# Fitting a nanobody to NADH-quinone oxidoreductase subunit F

A surface made of helix, strand and loop poses a mixed chemical problem. Its greasy side chains need cover from water, while any polar group buried alongside them needs a new hydrogen-bond partner. Here the surface belongs to NADH-quinone oxidoreductase subunit F from the Terrabacteria group, possibly a single domain of it, and the binder is a 113-residue nanobody. All structures and binding outcomes here are computed predictions, not laboratory measurements.

Target sequence: MDINVCIGSACHLKGSYDVIKEFQKLLKEYNLEDKITLKGAFCLNHCVEAVSTKIDNEKVISMTPEKVKPLLEEIAKEHKWNI

Starting nanobody: QVQLVESGGGLVQPGRSLRLSCAASGYIDEIILEAWYRQAPGKQRELVASILINGNTAYADSVKGRFTISRDNGKNTVYLQMNSLKPEDTAVYYCNVRGPDYWGQGTQVTVSS

Structure prediction before any mutation:
């Protein structure tokens, strides 16, 4: 499973790195690094407060650092991964 | 206190290659990612390539297939291999470490006949 986080967008100047940091922390903490691959992506759009994030080939969603934990917990529950 | 030092820039003909290096002077804690940026005269600095701590890389469309970012953890060094260079690649190239926010001084790359 791939999680793509937009980087390099001027519209998300402080949020992208905080989102990536939280993903890196929790993927390690939850032992999901072998199941979920975190990727950076160059994004073209979205001058909103939230960071554009794409799970596999699904629609782009808005992320904040606070939303990372619930997202990973939901994904793990859906796949029946122990965290 | 920690310094990033770029090297490997120069003047080359179109179609040639260069390899840029970025060496850190000491230990850097809590790295999120490392990146190469470039700035051409009269243009804004742009992100060229990035590498996450898990090894995943991303590239600007203008350099995909020609440039490769890599990292040597044993040498505290990040590289940018630049193949098939074009005149539009002419810029000062800067390395960047995020987590803390460190920048190098830049190295000039000039691609010209």
């Amino acid at each position: 499973m791939d999680i793509n986080v937009c980087i390099g967008s001027a519209c998300h100047l402080k949020g992208s790195y905080d989102v990536i940091k939280e993903f890196q922390k929790l993927l390690k903490e939850y032992n999901l690094e072998d199941k979920i691959t975190l990727k950076g992506a160059f994004c073209l759009n979205h001058c909103v407060e939230a960071v554009s994030t794409k799970i596999d080939n699904e629609k782009v969603i808005s992320m904040t650092p606070e939303k990372v934990k619930p997202l990973l917990e939901e994904i793990a529950k859906e796949h029946k991964w122990n965290i | 206190q920690v310094q990033l030092v770029e090297s490997g820039g120069g003047l080359v003909q179109p179609g040639r290659s260069l390899r840029l290096s970025c060496a850190a002077s000491g230990y850097i804690d809590e790295i999120i990612l490392e990146a190469w940026y470039r700035q051409a005269p009269g243009k804004q600095r742009e992100l060229v390539a990035s590498i996450l701590i898990n090894g995943n890389t991303a590239y600007a469309d203008s350099v995909k297939g020609r440039f490769t970012i890599s990292r040597d953890n044993g040498k505290n060094t990040v590289y940018l291999q630049m193949n098939s260079l074009k005149p539009e690649d002419t810029a000062v190239y800067y390395c960047n470490v995020r987590g803390p926010d460190y920048w190098g001084q830049g190295t000039q790359v000039t691609v010209s006949s």

Numbering runs sequentially along each chain, without an antibody scheme. Each candidate changes the nanobody and is compared with the incumbent, the best design so far.

At the start, the nanobody's CDR1 loop meets the target's helix at Tyr17, Ile20, Lys21 and Gln24, and CDR3 also reaches Tyr17. CDR2 follows the target's strand from Leu38 to Gly40, while the framework covers the target's Ile7 and Phe42.

## CDR2 and the target's strand

Together, p.Leu52Tyr and p.Arg98Leu greatly reduce predicted affinity. In the incumbent, Leu52 lies against the target's Leu38 and Lys39, and Arg98 against its Tyr17. The candidate has no reliable docked position, so its new contacts cannot be read.

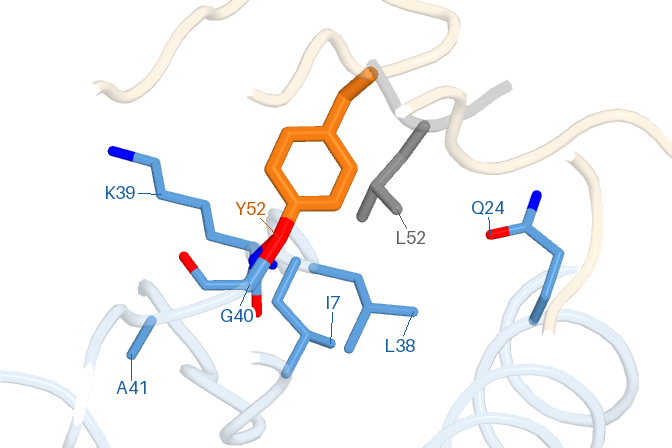
Close-up of p.Leu52Tyr near the target's Leu38, Lys39 and Gly40, with the old side chain gray, the new one orange and target residues blue. Dashes in these pictures mark polar contacts in a single prediction; a bond that most other predictions lack is treated as absent in the text.

Next come p.Ile32Val, p.Leu52Trp and p.Tyr59Ser. Predicted verdict: a large loss. Valine shortens the side chain covering the target's Ile20 and Lys21, while tryptophan adds bulk beside the strand. Either could contribute to the uncertain docking, as could the serine.

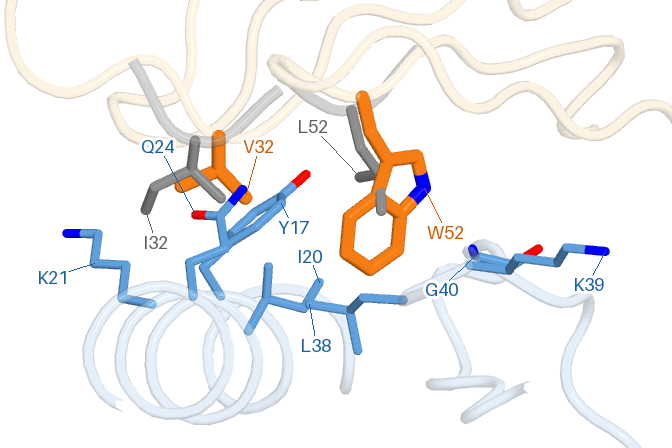
Close-up of p.Leu52Trp and p.Ile32Val with the target's Ile20, Lys21, Leu38 and Lys39.

The pair p.Leu52Tyr and p.Asn54Asp probably leaves the nanobody binding much less tightly in the model. The incumbent's Asn54 hydrogen-bonds to the backbone of the target's Leu38, and aspartate lacks its amide donor. No dependable arrangement emerges.

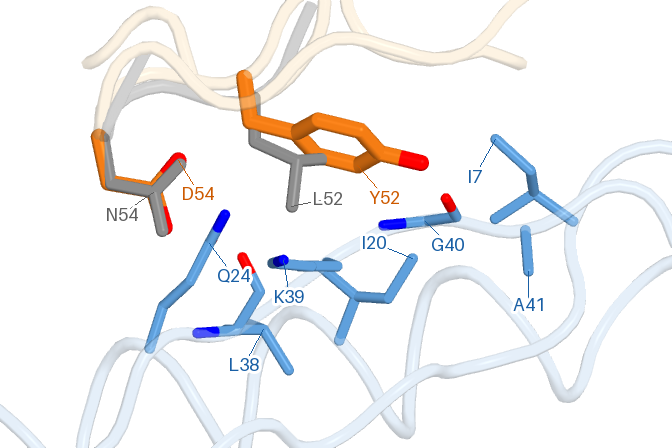
Close-up of p.Leu52Tyr and p.Asn54Asp, laid onto the earlier design's pose, beside the target's Leu38 and Lys39.

Our model suggests that p.Ser50Pro, p.Leu52Phe and p.Asn54Gly severely hinder recognition. The original Ser50 only grazes the target's Ile7 and Phe42, but proline constrains the backbone and glycine removes a hydrogen-bonding side chain. Docking is unresolved, and another ring at position 52 is just one possible cause.

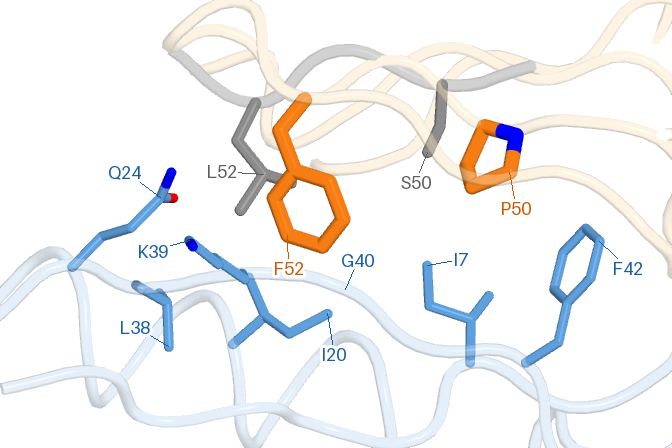
Close-up of p.Leu52Phe and p.Ser50Pro with the target's Ile7, Leu38, Lys39 and Phe42.

For p.Asn54Trp, p.Asn56Glu and p.Ala58Met, the computed change in binding is a large decrease. The incumbent's Asn54 and Asn56 bond to the target's backbone at Leu38 and Gly40, and Ala58 rests on its Phe42. All three replacements are larger, so crowding may explain why the complex does not settle.

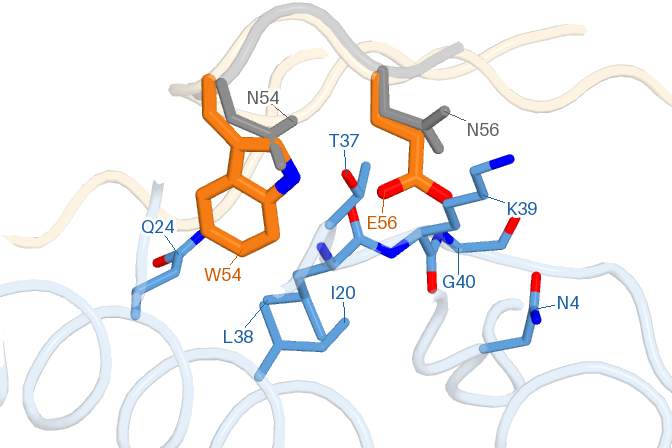
Close-up of p.Asn54Trp and p.Asn56Glu, laid onto the earlier design's pose, along the target's Leu38, Lys39 and Gly40.

## Between helix and strand

The changes p.Ile31Gln and p.Ile53Thr reduce predicted affinity. Thr53 hydrogen-bonds to the target's Gln24, where isoleucine makes a packing contact, and Gln31 finds no lasting partner. Elsewhere, the nanobody's Ile32 loses its backbone bond to Gln24, and its Tyr37 loses a bond to the target's Tyr17. The new bond and some rearranged packing apparently do not compensate.

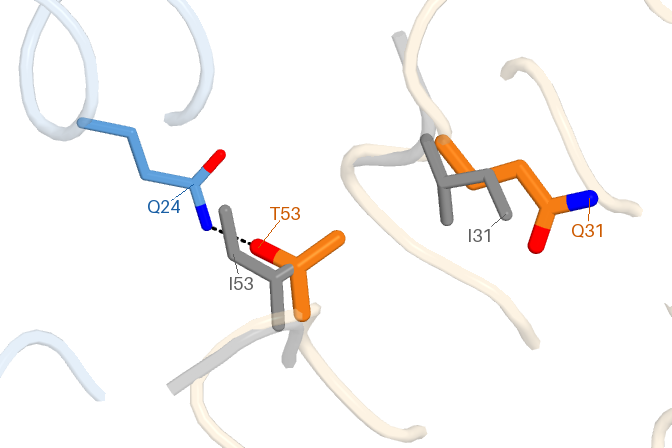
Close-up of p.Ile53Thr and p.Ile31Gln around the target's Gln24.

The next candidate carries p.Asn54Asp and p.Tyr59Trp. Predicted verdict: a large loss. Docking is again unreliable, this time with Leu52 intact. Because the nanobody's Tyr59 merely brushes the target's Phe42, the missing amide at position 54 is the more natural suspect, although tryptophan is not cleared.

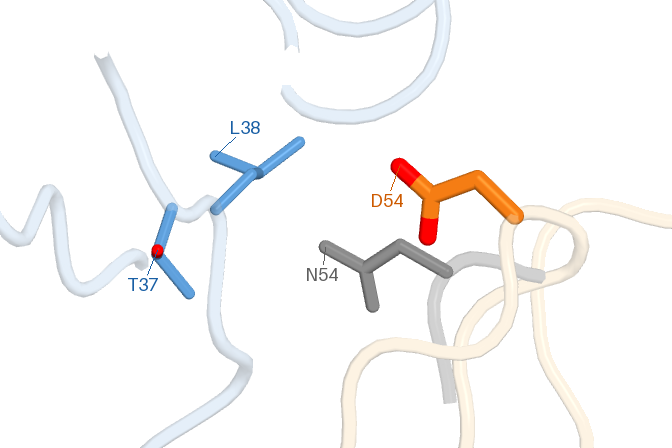
Close-up of p.Asn54Asp beside the target's Thr37 and Leu38.

With p.Leu52Ile and p.Tyr59Val, the modelled nanobody probably binds far less tightly. Isoleucine matches leucine in size but branches nearer the backbone. The lack of a settled complex hints that shape matters against the target's Leu38 and Lys39, though the valine confounds the comparison.

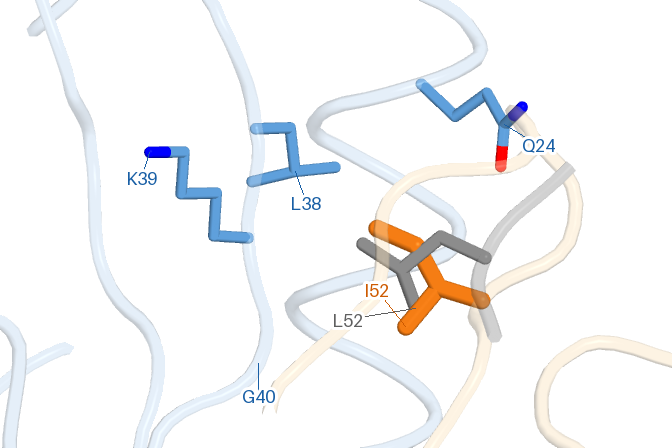
Close-up of p.Leu52Ile with the target's Gln24, Leu38, Lys39 and Gly40.

Our model suggests that p.Leu52Val, p.Tyr59Val and p.Arg98Met hinder recognition. The loss is milder, but the placement remains too uncertain to show why. Larger, equal-sized and smaller replacements for Leu52 have now all accompanied losses, always alongside other changes.

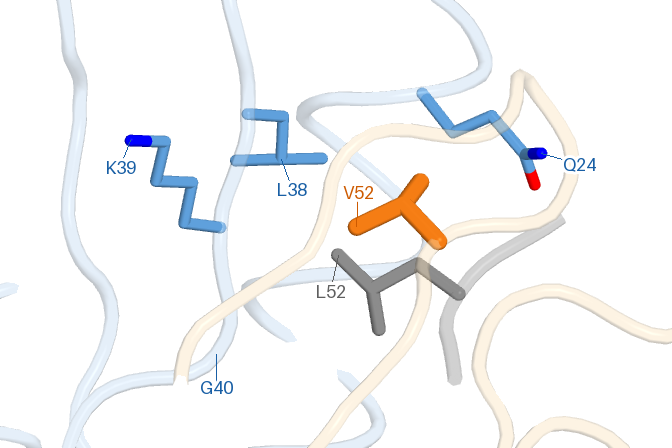
Close-up of p.Leu52Val with the target's Gln24, Leu38, Lys39 and Gly40.

The computed effect of p.Ile32Ser and p.Ala58Val is a steep decrease in binding. Serine offers little cover for the target's Ile20 and Lys21, and valine may be too broad where alanine meets its Phe42. Without trustworthy docking, both remain conjectures.

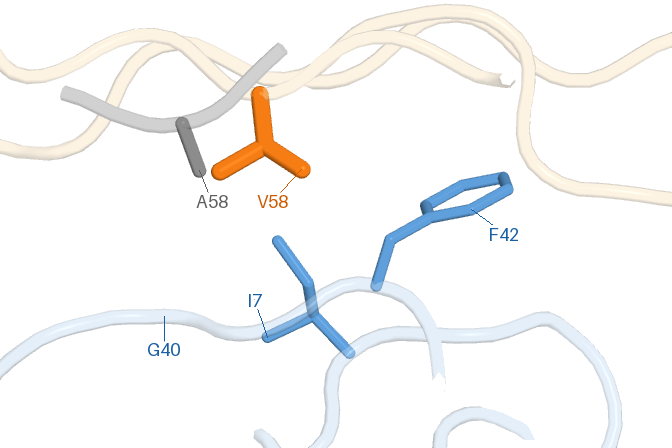
Close-up of p.Ala58Val with the target's Ile7, Gly40 and Phe42.

Combined, p.Ile32Val, p.Asn54Glu and p.Tyr59Asn lower predicted affinity. Val32 keeps isoleucine's contacts, and position 59 stays peripheral. Glu54, however, leaves the target's Leu38 backbone for its Gln24. The nanobody's Asn56 shifts from the target's Gly40 backbone to that of Leu38, and its Tyr37 releases the target's Tyr17. This suggests that CDR2 has slipped along the strand.

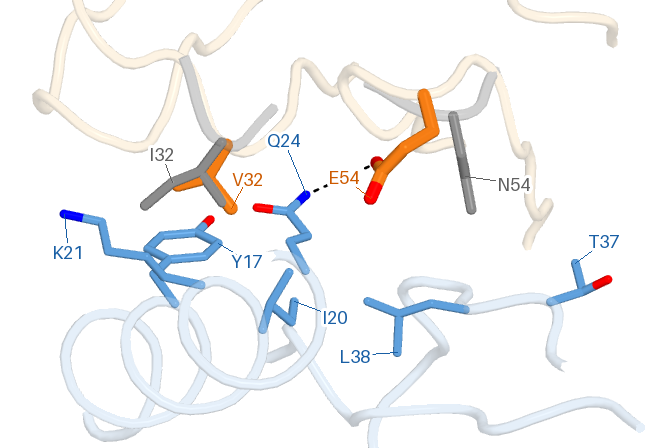
Close-up of p.Ile32Val and p.Asn54Glu with the target's Ile20, Lys21, Gln24 and Leu38.

Next are p.Ile32Trp, p.Ser50His and p.Arg98Ser. Predicted verdict: a large loss. Two side chains facing the target grow, while the one against its Tyr17 shrinks. No credible complex is available to separate these effects.

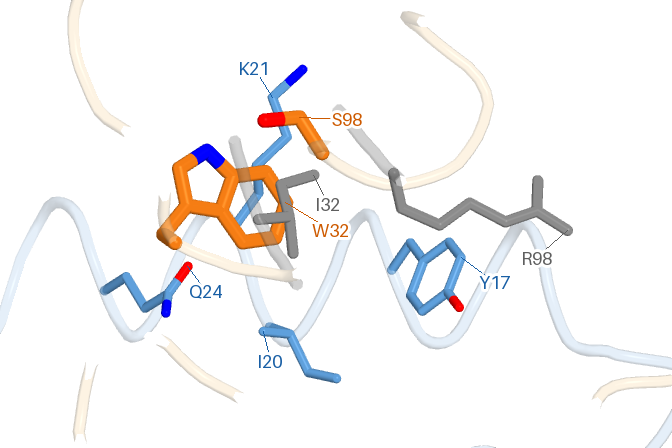
Close-up of p.Ile32Trp and p.Arg98Ser with the target's Tyr17, Ile20, Lys21 and Gln24.

## Around the target's Lys39 and Tyr17

Together, p.Asn56Asp and p.Arg98Asn probably leave the modelled nanobody binding more tightly. Asp56 retains the packing against the target's Lys39 and the bond to its Gly40 backbone, and its negative charge plausibly suits the lysine. Asn98 still rests on the target's Tyr17. The nanobody's Ile32, Tyr37 and Leu52 gain packing on the target's Tyr17, Leu13 and Ile20 respectively, although Ile32 and Tyr37 lose their hydrogen bonds. Both changes enter the new incumbent.

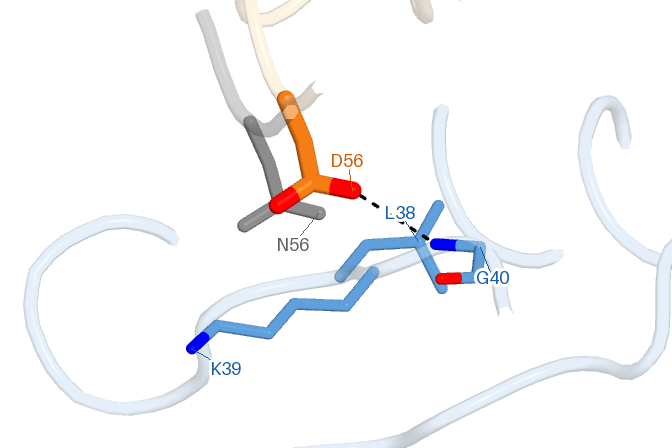
Close-up of p.Asn56Asp with the target's Leu38, Lys39 and Gly40.

Our model suggests that p.Glu34Met, p.Gly99Gln and p.Pro100Glu enhance recognition. Where glycine only skims the target, Gln99 packs against the target's His12 and Tyr17 and hydrogen-bonds to its Ser16 and the backbone of its Ile7 and Tyr17. Gln99's own backbone also bonds to His12. An amide both donates and accepts hydrogen bonds, which may suit this polar niche.

Glu100 gives up proline's packing on the target's Leu13 and Lys14, and position 34 has no persistent contact before or after. Other packing on the target's Leu13 and Ile20 disappears, but Asp56 now forms a salt bridge with the target's Lys39, and Asn98 bonds to its Tyr17. Gln99 is the likeliest contributor, though it is not tested alone. All three changes carry forward.

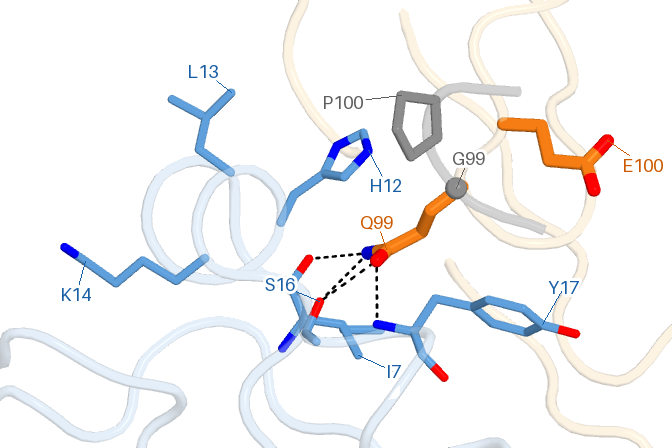
Close-up of p.Gly99Gln and p.Pro100Glu with the target's Ile7, His12, Leu13, Lys14, Ser16 and Tyr17.

For p.Asp56His, p.Asn98Asp and p.Gln99Ala, the computed change in binding is a decrease. His56 still touches the target's Lys39 but loses the salt bridge and the bond to its Gly40. Asp98 and Ala99 pack against the target's Tyr17 without their predecessors' hydrogen bonds. Some packing on the target's Leu13 and Ile20 returns, but it seems a poor substitute for the polar network.

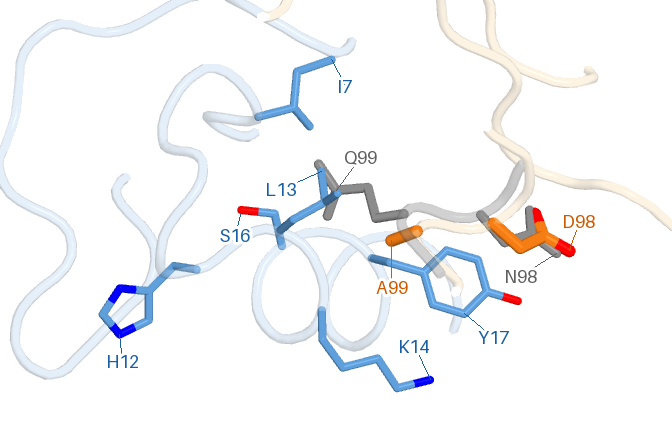
Close-up of p.Gln99Ala and p.Asn98Asp with the target's His12, Leu13, Ser16 and Tyr17.

## CDR1 and the helix face

The changes p.Glu30Leu and p.Ile32Gln sharply reduce predicted affinity. The incumbent's Ile32 spans the target's Tyr17, Lys21 and Gln24, whereas Gln32 keeps only Gln24. Leu30 loses glutamate's faint contact with the target's Tyr17, and the distant Asp56 salt bridge disappears. The helix face appears to prefer a nonpolar partner at position 32.

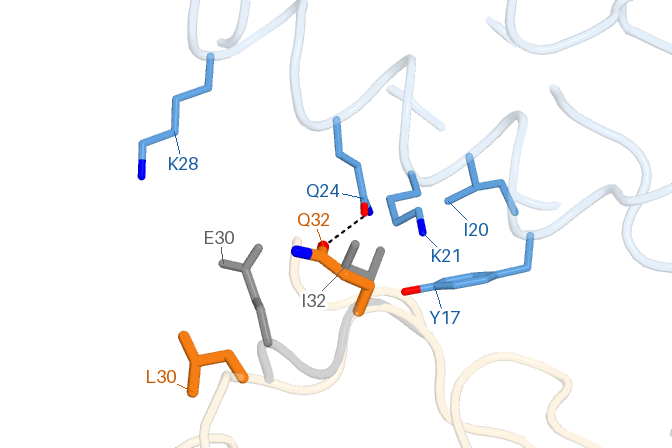
Close-up of p.Ile32Gln and p.Glu30Leu with the target's Tyr17, Lys21, Gln24 and Lys28.

Another candidate pairs p.Ile32Ser with p.Tyr59His. Predicted verdict: a loss. Ser32 trades packing along the helix for a hydrogen bond to the target's Gln24, while His59, like tyrosine, only brushes its Phe42. The Asp56 salt bridge is again absent. Lost nonpolar cover is a plausible cause.

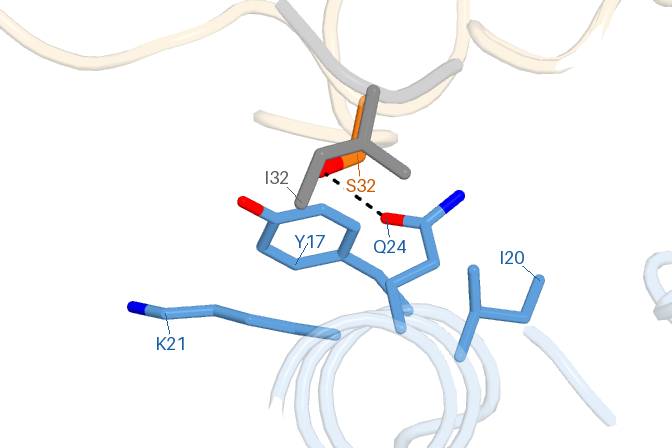
Close-up of p.Ile32Ser with the target's Tyr17, Ile20, Lys21 and Gln24.

With p.Glu30Phe and p.Tyr59Phe, the modelled nanobody probably binds less tightly. Both positions remain marginal, near the target's Tyr17 and Phe42 respectively. The Asp56 salt bridge is lost, but the local contacts do not explain why.

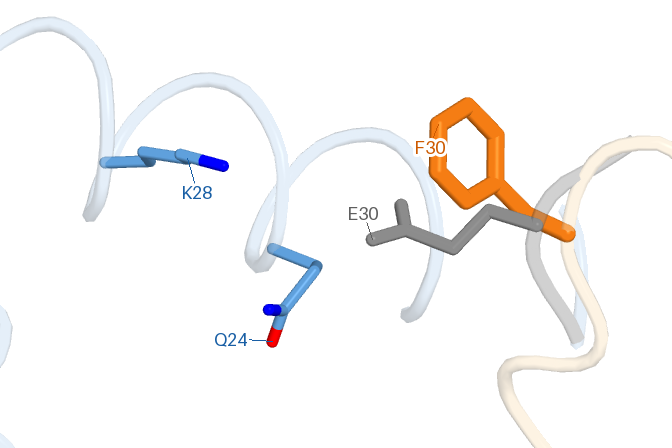
Close-up of p.Glu30Phe with the target's Gln24 and Lys28.

## The whole interface

The best design carries p.Glu34Met, p.Asn56Asp, p.Arg98Asn, p.Gly99Gln and p.Pro100Glu. It is predicted to bind far better than the starting nanobody, with moderate confidence in the interface.

Final sequence: QVQLVESGGGLVQPGRSLRLSCAASGYIDEIILMAWYRQAPGKQRELVASILINGDTAYADSVKGRFTISRDNGKNTVYLQMNSLKPEDTAVYYCNVNQEDYWGQGTQVTVSS

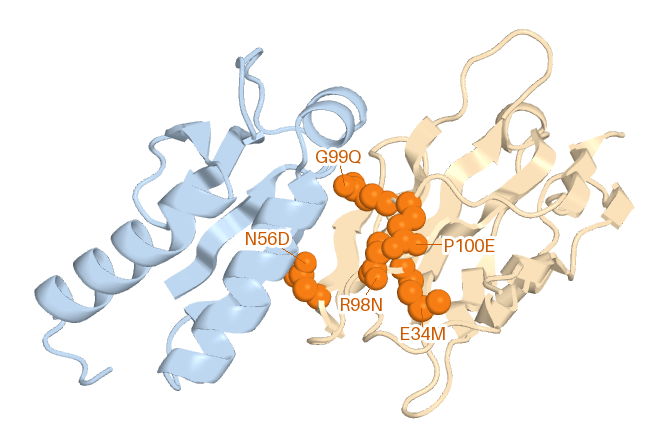
The final complex, with the target pale blue, the nanobody pale orange and side chains that differ from the start as orange spheres.

The predictions favor nonpolar cover held in place by well-positioned polar groups. Along the target's strand, they favor leucine at nanobody position 52, asparagine at 54 for the Leu38 backbone, and aspartate at 56 for Lys39 and Gly40. Along its helix, they favor isoleucine at 32 and amides at 98 and 99, reaching Tyr17 and the niche around His12 and Ser16. The nanobody's Leu33, Leu47, Ser50, Ala58 and Ala60 cover the target's Ile7 and Phe42.

The predictions disfavor replacing Leu52 or Asn54, putting polar or very bulky residues at 32, enlarging Ala58, and stripping the hydrogen-bonding groups from 56, 98 and 99. Every candidate combines changes, so each of these single-position preferences is an inference.